# A helical minibinder against Euzebya signal peptidase

The binder covers a surface of Euzebya signal peptidase made of β-strands and their adjoining loops. Leucines, prolines, tyrosines and a tryptophan form a largely nonpolar patch, with arginines along one side. All structures and binding effects described here come from computation, and none has been measured in a laboratory.

Target sequence, possibly a single domain of the protein: MAVLLAVLLGTARLVTLPRVTVEGPSMLPTLLPGDRLLVLPGPVRPGCLVVVSHPRNPGLLLVKRADAVDRRTVTVRGDNPSASTDSRHFGPVPRRLVLGRPVYRYSPADRSGWLWST

Starting binder, 65 residues: DKEKNKIIEQIFDELFEALEQGESPEEAFAKQLEKAREAYKNGEMSKKTYFDVTEALYRLYLAQQ

Predicted structure:
Amino acid sequence: MAVLLAVLLGTARLVTLPRVTVEGPSMLPTLLPGDRLLVLPGPVRPGCLVVVSHPRNPGLLLVKRADAVDRRTVTVRGDNPSASTDSRHFGPVPRRLVLGRPVYRYSPADRSGWLWST
Amino acid sequence: DKEKNKIIEQIFDELFEALEQGESPEEAFAKQLEKAREAYKNGEMSKKTYFDVTEALYRLYLAQQ
């Protein structure tokens, strides 16, 4: 009983996806490969950055920009269109697959800062 | 200002490691807030960076509740 409860509580504390590392060039010049970002929950609006699970490959996380948002889906685009696989390829992303919003780049130190106005 | 040292990265990396190891959020966040305060007092962190890091820690703490 106690061990099962401790595992459940530990899992609950780790369910949140609090950070991501940018891989690949799809968000250039806004985000560079290797950038490490804090991810928070919050409302998704057109123009904000989002982390999504790929709708056809659930283990694959993507950092993109929300282009259009409705009650059921979010259409996403990379800031570097020639190097981005996004909703032009896999369609709108169901809202349940939107995992959070990158809000602060904490690495590298010389490019750290809030991402609100990117 | 130009923050070129690694203190910001260290603060967040150590926070996440502590949380993954099961340290209470209150203890883990308090340690990193103190680290940020000391870095600012010692001139290792600009005032702007100190406020930004502190706000980021606060927002992350609230998200963990």

In the starting design, the binder's helix 1 lays Phe12 and Phe16 across the patch and offers acidic side chains to the target's Arg19 and Arg36. Helix 3 runs past the target's Trp114, Leu40 and Pro41. Substitutions always refer to the binder, and each variant is built on and compared with the reference, the best design up to that point.

## Around the target's Tyr104

Owing to Val53Ala, the complex is predicted to strengthen. Both valine and alanine only graze the target's Tyr104, but contacts shift nearby. The binder's Ile8 moves from the target's Tyr106 to Tyr104 and Ala109, and the binder's Leu60 gains the target's Leu38 as Phe12 loses it. The smaller side chain may let the helices settle differently. This variant becomes the reference.

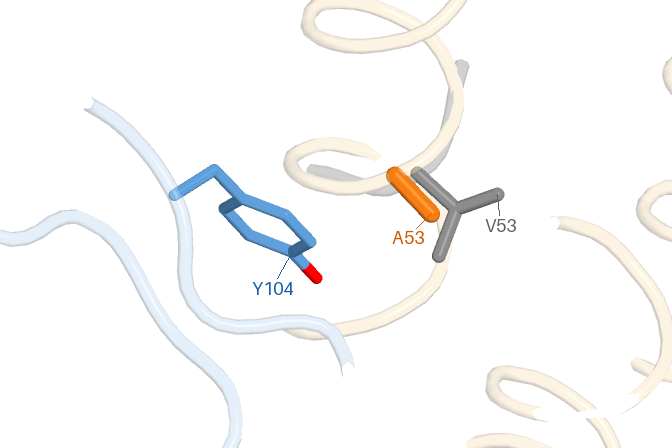
Val53Ala beside the target's Tyr104, with the old side chain in gray, the new one in orange and target residues in blue. Only one of the repeated predictions is pictured each time, with dashes for its possible hydrogen bonds; the text counts only contacts that most of the models share.

Grafting Ile8Val onto the reference leaves its predicted grip about the same. Isoleucine rests against the target's Tyr104 and Ala109, while the shorter valine meets Tyr104 and Tyr106. One nonpolar contact seems to make up for the other, and Ile8 stays.

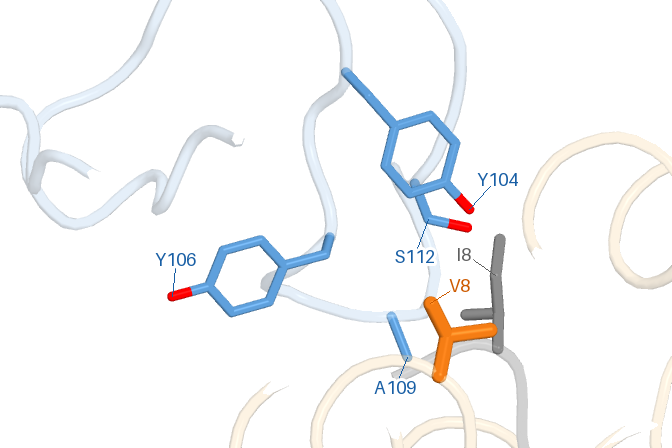
Ile8Val with the target's Tyr104, Tyr106, Ala109 and Ser112.

## The leucine patch and its aromatic neighbors

The next variant pairs Arg59Ala with Leu60Phe, and in the model it appears to enhance binding. Arg59 lies along the target's Leu40 and Trp114, whereas alanine only brushes Leu40, and the hydrogen bond from the binder's Asp52 to Trp114 disappears. Phe60 keeps the leucine's contacts with the target's Leu38 and Leu40 and also reaches Pro18. A broad ring plausibly covers this nonpolar patch better, though neither substitution can be credited alone. Both are carried forward.

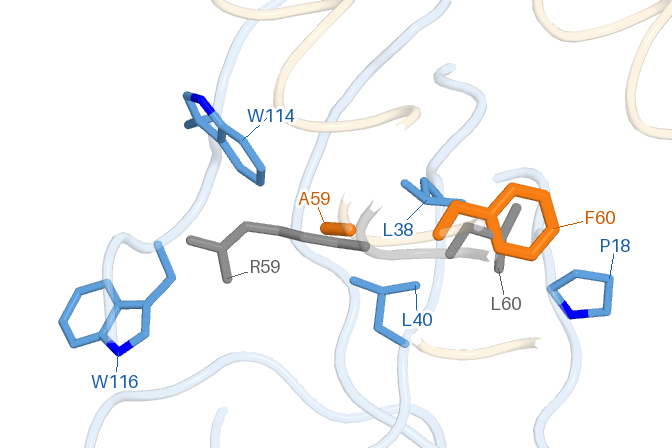
Arg59Ala and Leu60Phe with the target's Pro18, Leu38, Leu40, Trp114 and Trp116.

Ala59Gly is predicted to be unfavorable for binding. Either residue has only marginal contact with the target's Leu40, and Asp52 even regains its hydrogen bond to the target's Trp114. The contacts do not explain the loss, which may reflect glycine's tendency to destabilize a helix. Ala59 remains.

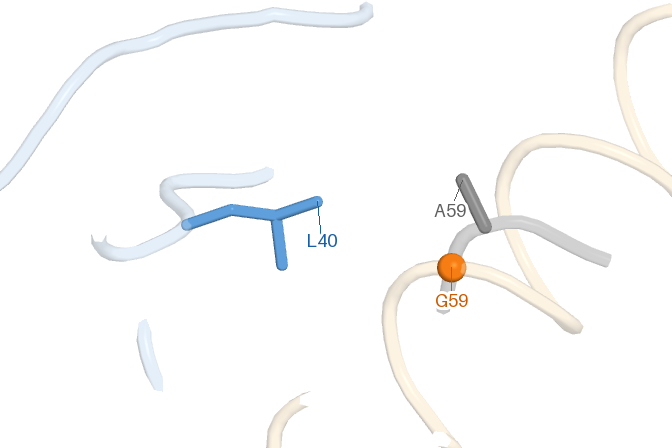
Ala59Gly near the target's Leu40.

The binder bearing Phe12Gln and Phe16Leu is expected to engage the target far less tightly than the reference does. In the reference, Phe12 sits against the target's Tyr104 and Tyr106, and Phe16 spans Pro18, Arg19, Leu38 and Tyr106. The variant cannot be placed reliably, so its contacts are unknown. A polar amide and a smaller aliphatic group probably cannot replace the two rings, although their separate costs are unresolved. Both phenylalanines stay.

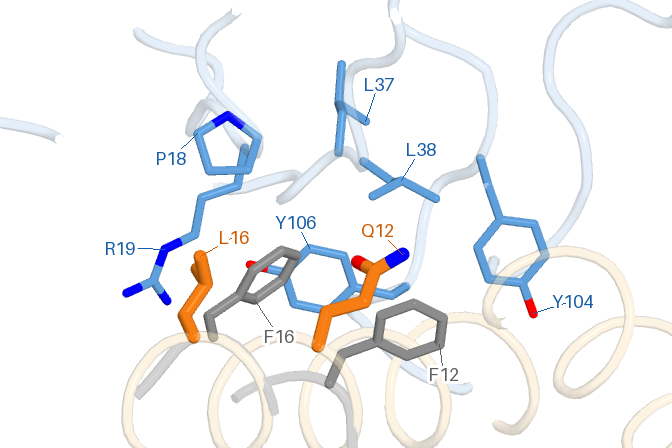
Phe12Gln and Phe16Leu laid onto the reference's pose, with the target's Pro18, Arg19, Leu38, Tyr104 and Tyr106.

With Thr49Val, the modeled complex strengthens. Threonine and valine both skim the target's Tyr104 and Ser112, so no new contact accounts for the gain. Exchanging a hydroxyl for a methyl keeps the shape and may suit a partly sheltered site near an aromatic ring. Val49 joins the reference.

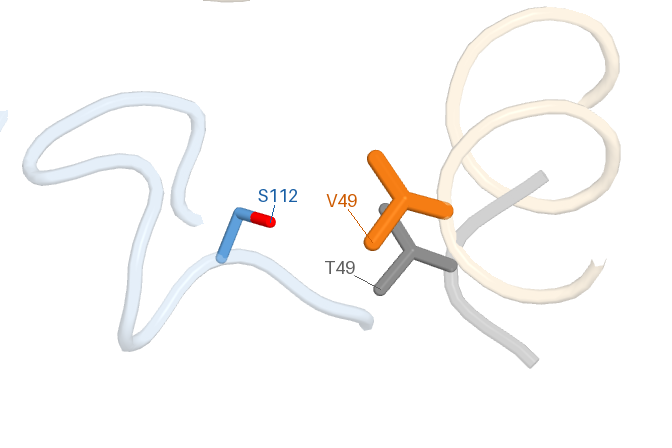
Thr49Val near the target's Ser112.

## The periphery and the target's Trp114

Introducing Leu62Lys leaves the computed grip essentially unchanged. Neither residue at this helix 3 position makes lasting contact with the target, which probably explains why a charge is tolerated. The reference keeps leucine.

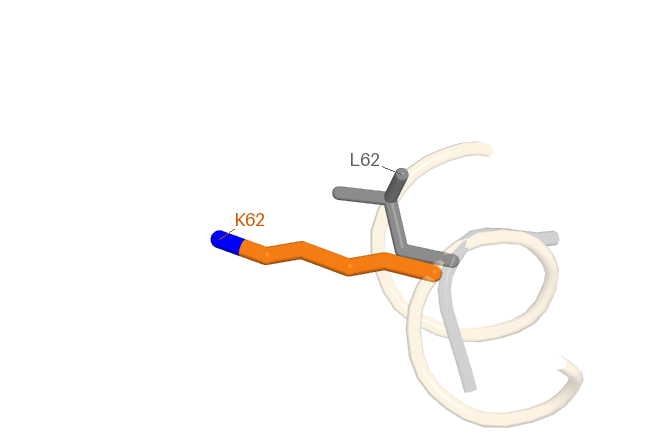
Leu62Lys, with no target residue close enough to draw.

Pro25Val, in helix 2, appears in the model to leave binding unaffected. The position is away from the target with either residue. The binder's Ile8 loses its contact with the target's Tyr104 at no evident cost, and the substitution is not adopted.

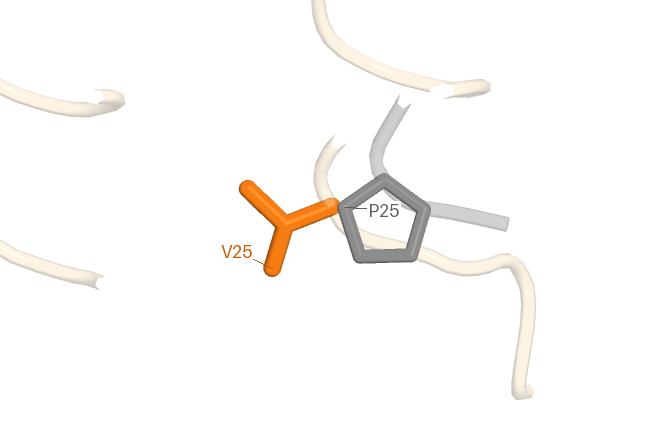
Pro25Val, with no target residue in drawing range.

Asp52Trp is predicted to be highly unfavorable for binding. Aspartate lies against the target's Trp114, while the tryptophan variant yields no dependable binding arrangement. Although two indole rings can stack, the likely problem here is too little room for so large a side chain. Asp52 is retained.

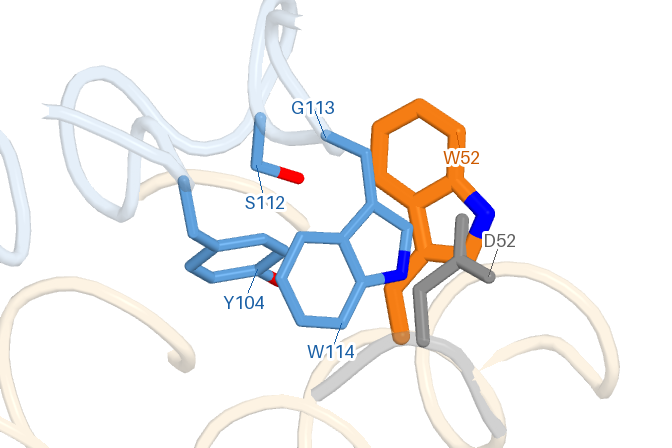
Asp52Trp superimposed on the reference's pose, with the target's Tyr104, Ser112, Gly113 and Trp114.

The binder bearing Lys2Gly is expected to hold the target about as tightly as the reference does. This loop position near the amino terminus stays out of the interface before and after, so removing its side chain sacrifices no contact. Lys2 stays.

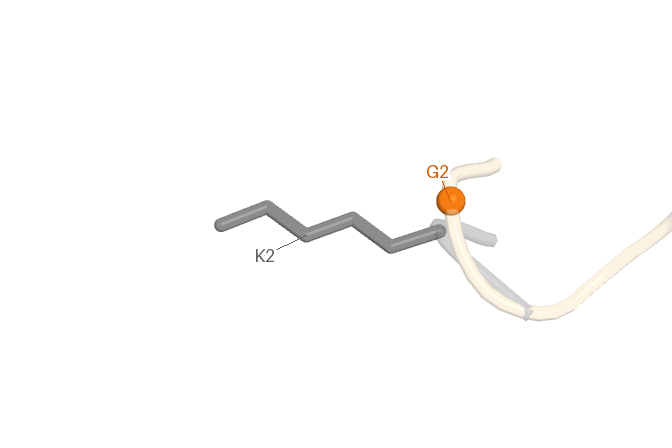
Lys2Gly, with no target residue near enough to show.

## Helix 1 and the arginine edge

Owing to Ile8Asn and Glu9Phe together, the predicted complex weakens. Asn8 exchanges nonpolar contacts with the target's Tyr104 and Ala109 for hydrogen bonds to Tyr104 and the backbone of Tyr106. Glu9 forms a salt bridge with the target's Arg36 and a hydrogen bond to the backbone of Ala109. Phe9 can make neither, and instead leans on Arg36, Tyr106 and Ser107. The binder's Asp13 also loses its salt bridge to Arg36. The new contacts apparently fail to repay the lost charge pairing and packing, though the cost cannot be divided between the substitutions. Neither is kept.

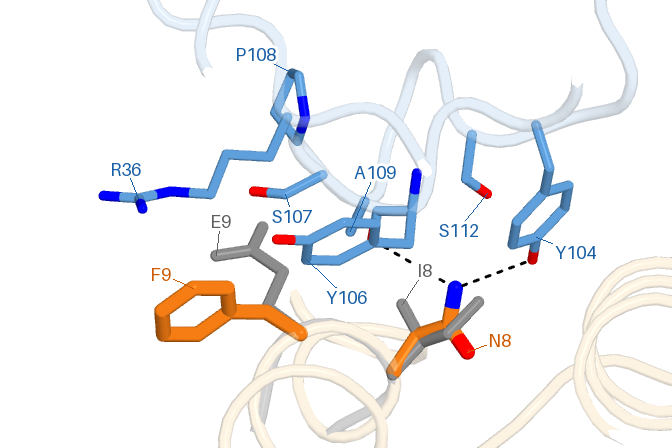
Ile8Asn and Glu9Phe with the target's Arg36, Tyr104, Tyr106, Ser107 and Ala109.

Grafting Ile7Val onto the reference makes no appreciable difference to its predicted grip. Unlike neighboring position 8, this site has no persistent target contact with either side chain. Ile7 remains.

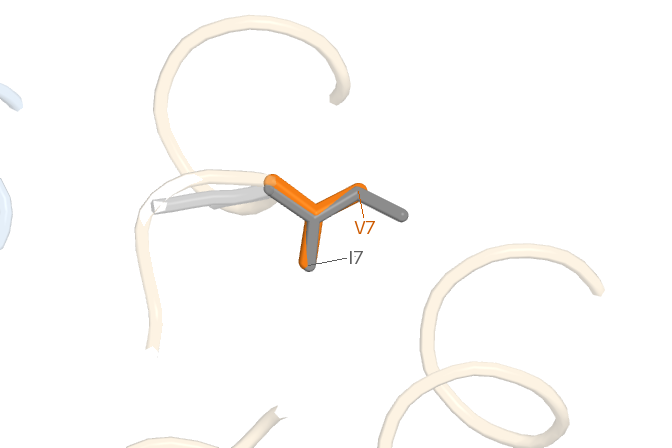
Ile7Val, with no target residue close enough to draw.

Modeled together, Phe12Asn and Glu20Gln appear to impair binding severely. They remove the ring that meets the target's Tyr104 and Tyr106 and the charge that pairs with its Arg19, and the variant's position on the target becomes uncertain. Both variants with a polar amide at position 12 fare very poorly, suggesting a need for nonpolar bulk there, but each includes a second substitution. The reference stands.

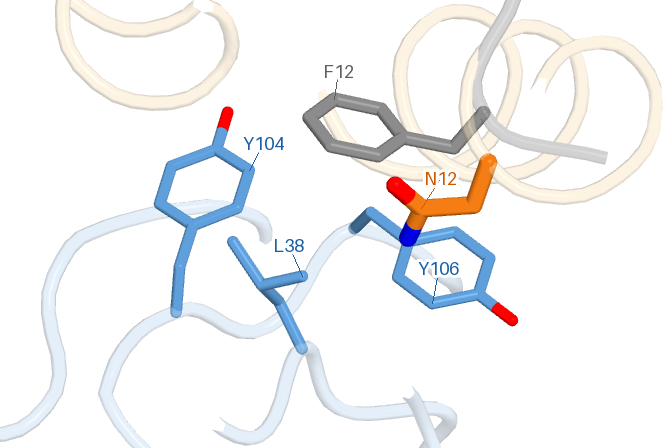
Phe12Asn laid onto the reference's pose, with the target's Leu38, Tyr104 and Tyr106.

Glu23Val is computed to be neutral for binding. In the loop after helix 1, neither glutamate nor valine engages the target, so this charge seems to contribute little. The substitution is not taken up.

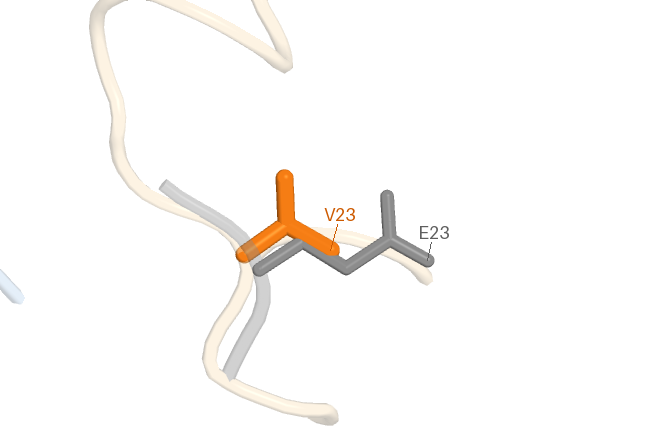
Glu23Val, with no target residue in drawing range.

The binder bearing Glu9Trp and Leu19Thr is predicted to engage the target much less tightly than the reference does, and no trustworthy placement emerges. Like phenylalanine, tryptophan cannot reproduce Glu9's bonds to the target's Arg36 and Ala109, and it is bulkier still. The binder's Leu19 has no regular target contact, but threonine there could disturb the binder's own fold, so either substitution may contribute. Both are discarded.

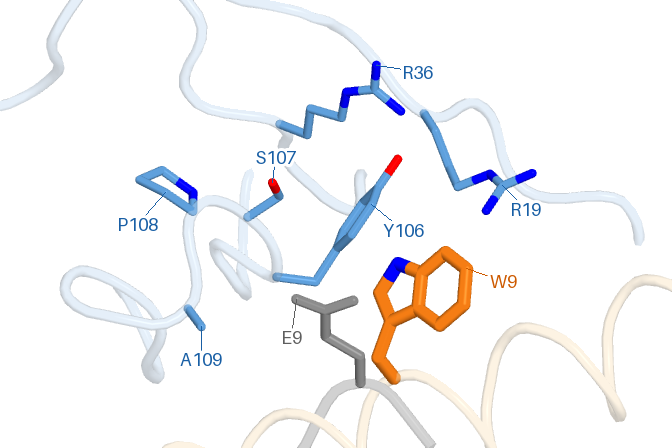
Glu9Trp with the target's Arg19, Arg36, Tyr106, Ser107, Pro108 and Ala109.

When Ile8Val is combined with Gln64Asn, the modeled complex weakens. Val8 trades the target's Tyr104 and Ala109 for Tyr106, and the binder's Phe12 picks up the target's Leu38. Asn64 grazes the target's Arg13 and Thr16, where glutamine has no stable contact. Ile8Val alone is neutral on an earlier reference, which may implicate Asn64 or the combination, but the contacts offer no clear cause. Neither is carried forward.

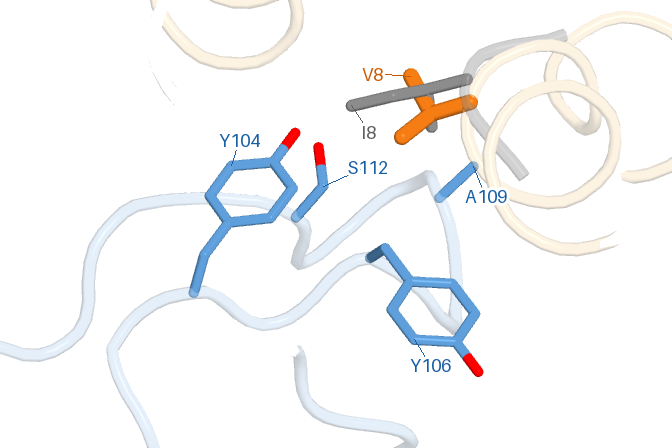
Ile8Val with the target's Tyr104, Tyr106, Ala109 and Ser112.

## The middle of helix 3

Grafting Ala56Glu onto the reference greatly loosens its predicted grip. The alanine methyl nestles against the target's Tyr104 and Trp114, whereas the glutamate variant has no reliable bound arrangement. A longer, charged side chain would probably crowd these rings and be cut off from water. Ala56 stays.

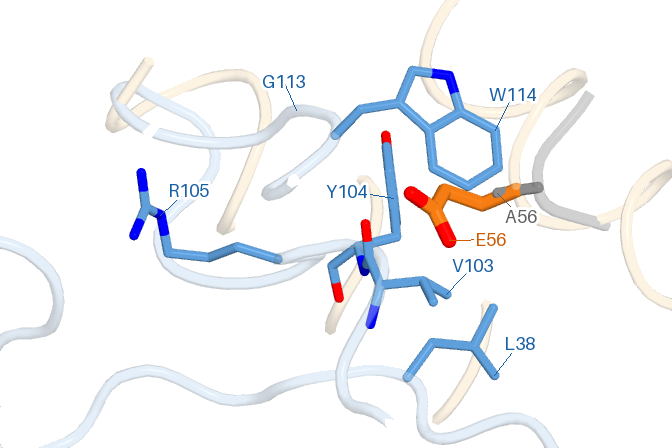
Ala56Glu superimposed on the reference's pose, with the target's Leu38, Tyr104, Arg105 and Trp114.

The model with Tyr58Leu appears to bind much as the reference does. Neither side chain maintains contact with the target, so losing the ring removes nothing from the interface. Tyr58 is retained.

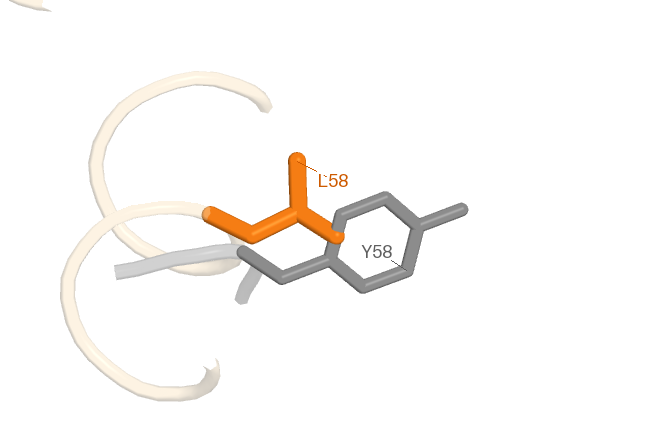
Tyr58Leu, with no target residue near enough to show.

## The overall interface

The best design carries Thr49Val, Val53Ala, Arg59Ala and Leu60Phe. It is predicted to bind far better than the starting design, and its interface is modeled with confidence.

Final binder sequence: DKEKNKIIEQIFDELFEALEQGESPEEAFAKQLEKAREAYKNGEMSKKVYFDATEALYAFYLAQQ

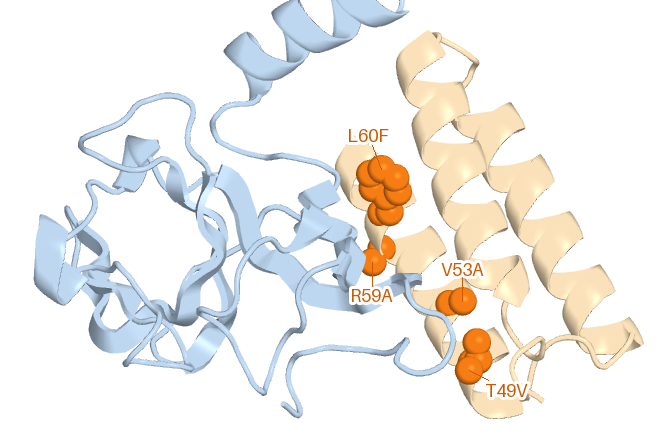
The whole final complex, with the target in pale blue, the binder in pale orange and side chains that differ from the start as orange spheres.

The predictions favor aromatic coverage of the target's nonpolar patch. The binder's Phe12 meets Tyr104 and Tyr106, while Phe16 and Phe60 share Pro18 and Leu38, with Phe60 extending to Leu40. At the margins, the binder's Ile8 touches the target's Tyr104 and Ala109, and its Ala63 touches Pro41. Along the arginine edge, the favored design keeps acids: binder Glu9 pairs with target Arg36, Glu20 with Arg19, and Asp13 with both. The evidence for the rings and acids comes from paired substitutions and modeled contacts, so their individual importance is uncertain.

Near the target's Tyr104 and Trp114, the predictions favor compact binder side chains: valine at 49, alanine at 53 and 56, and aspartate over tryptophan at 52. Alanine is preferred to glycine at 59. The substitutions tried at positions 2, 7, 23, 25, 58 and 62, all outside the interface, have little predicted effect. Designs are expected to fare best when they avoid a large ring at 52, a long charged side chain at 56, polar replacements for Phe12 and aromatic replacements for Glu9.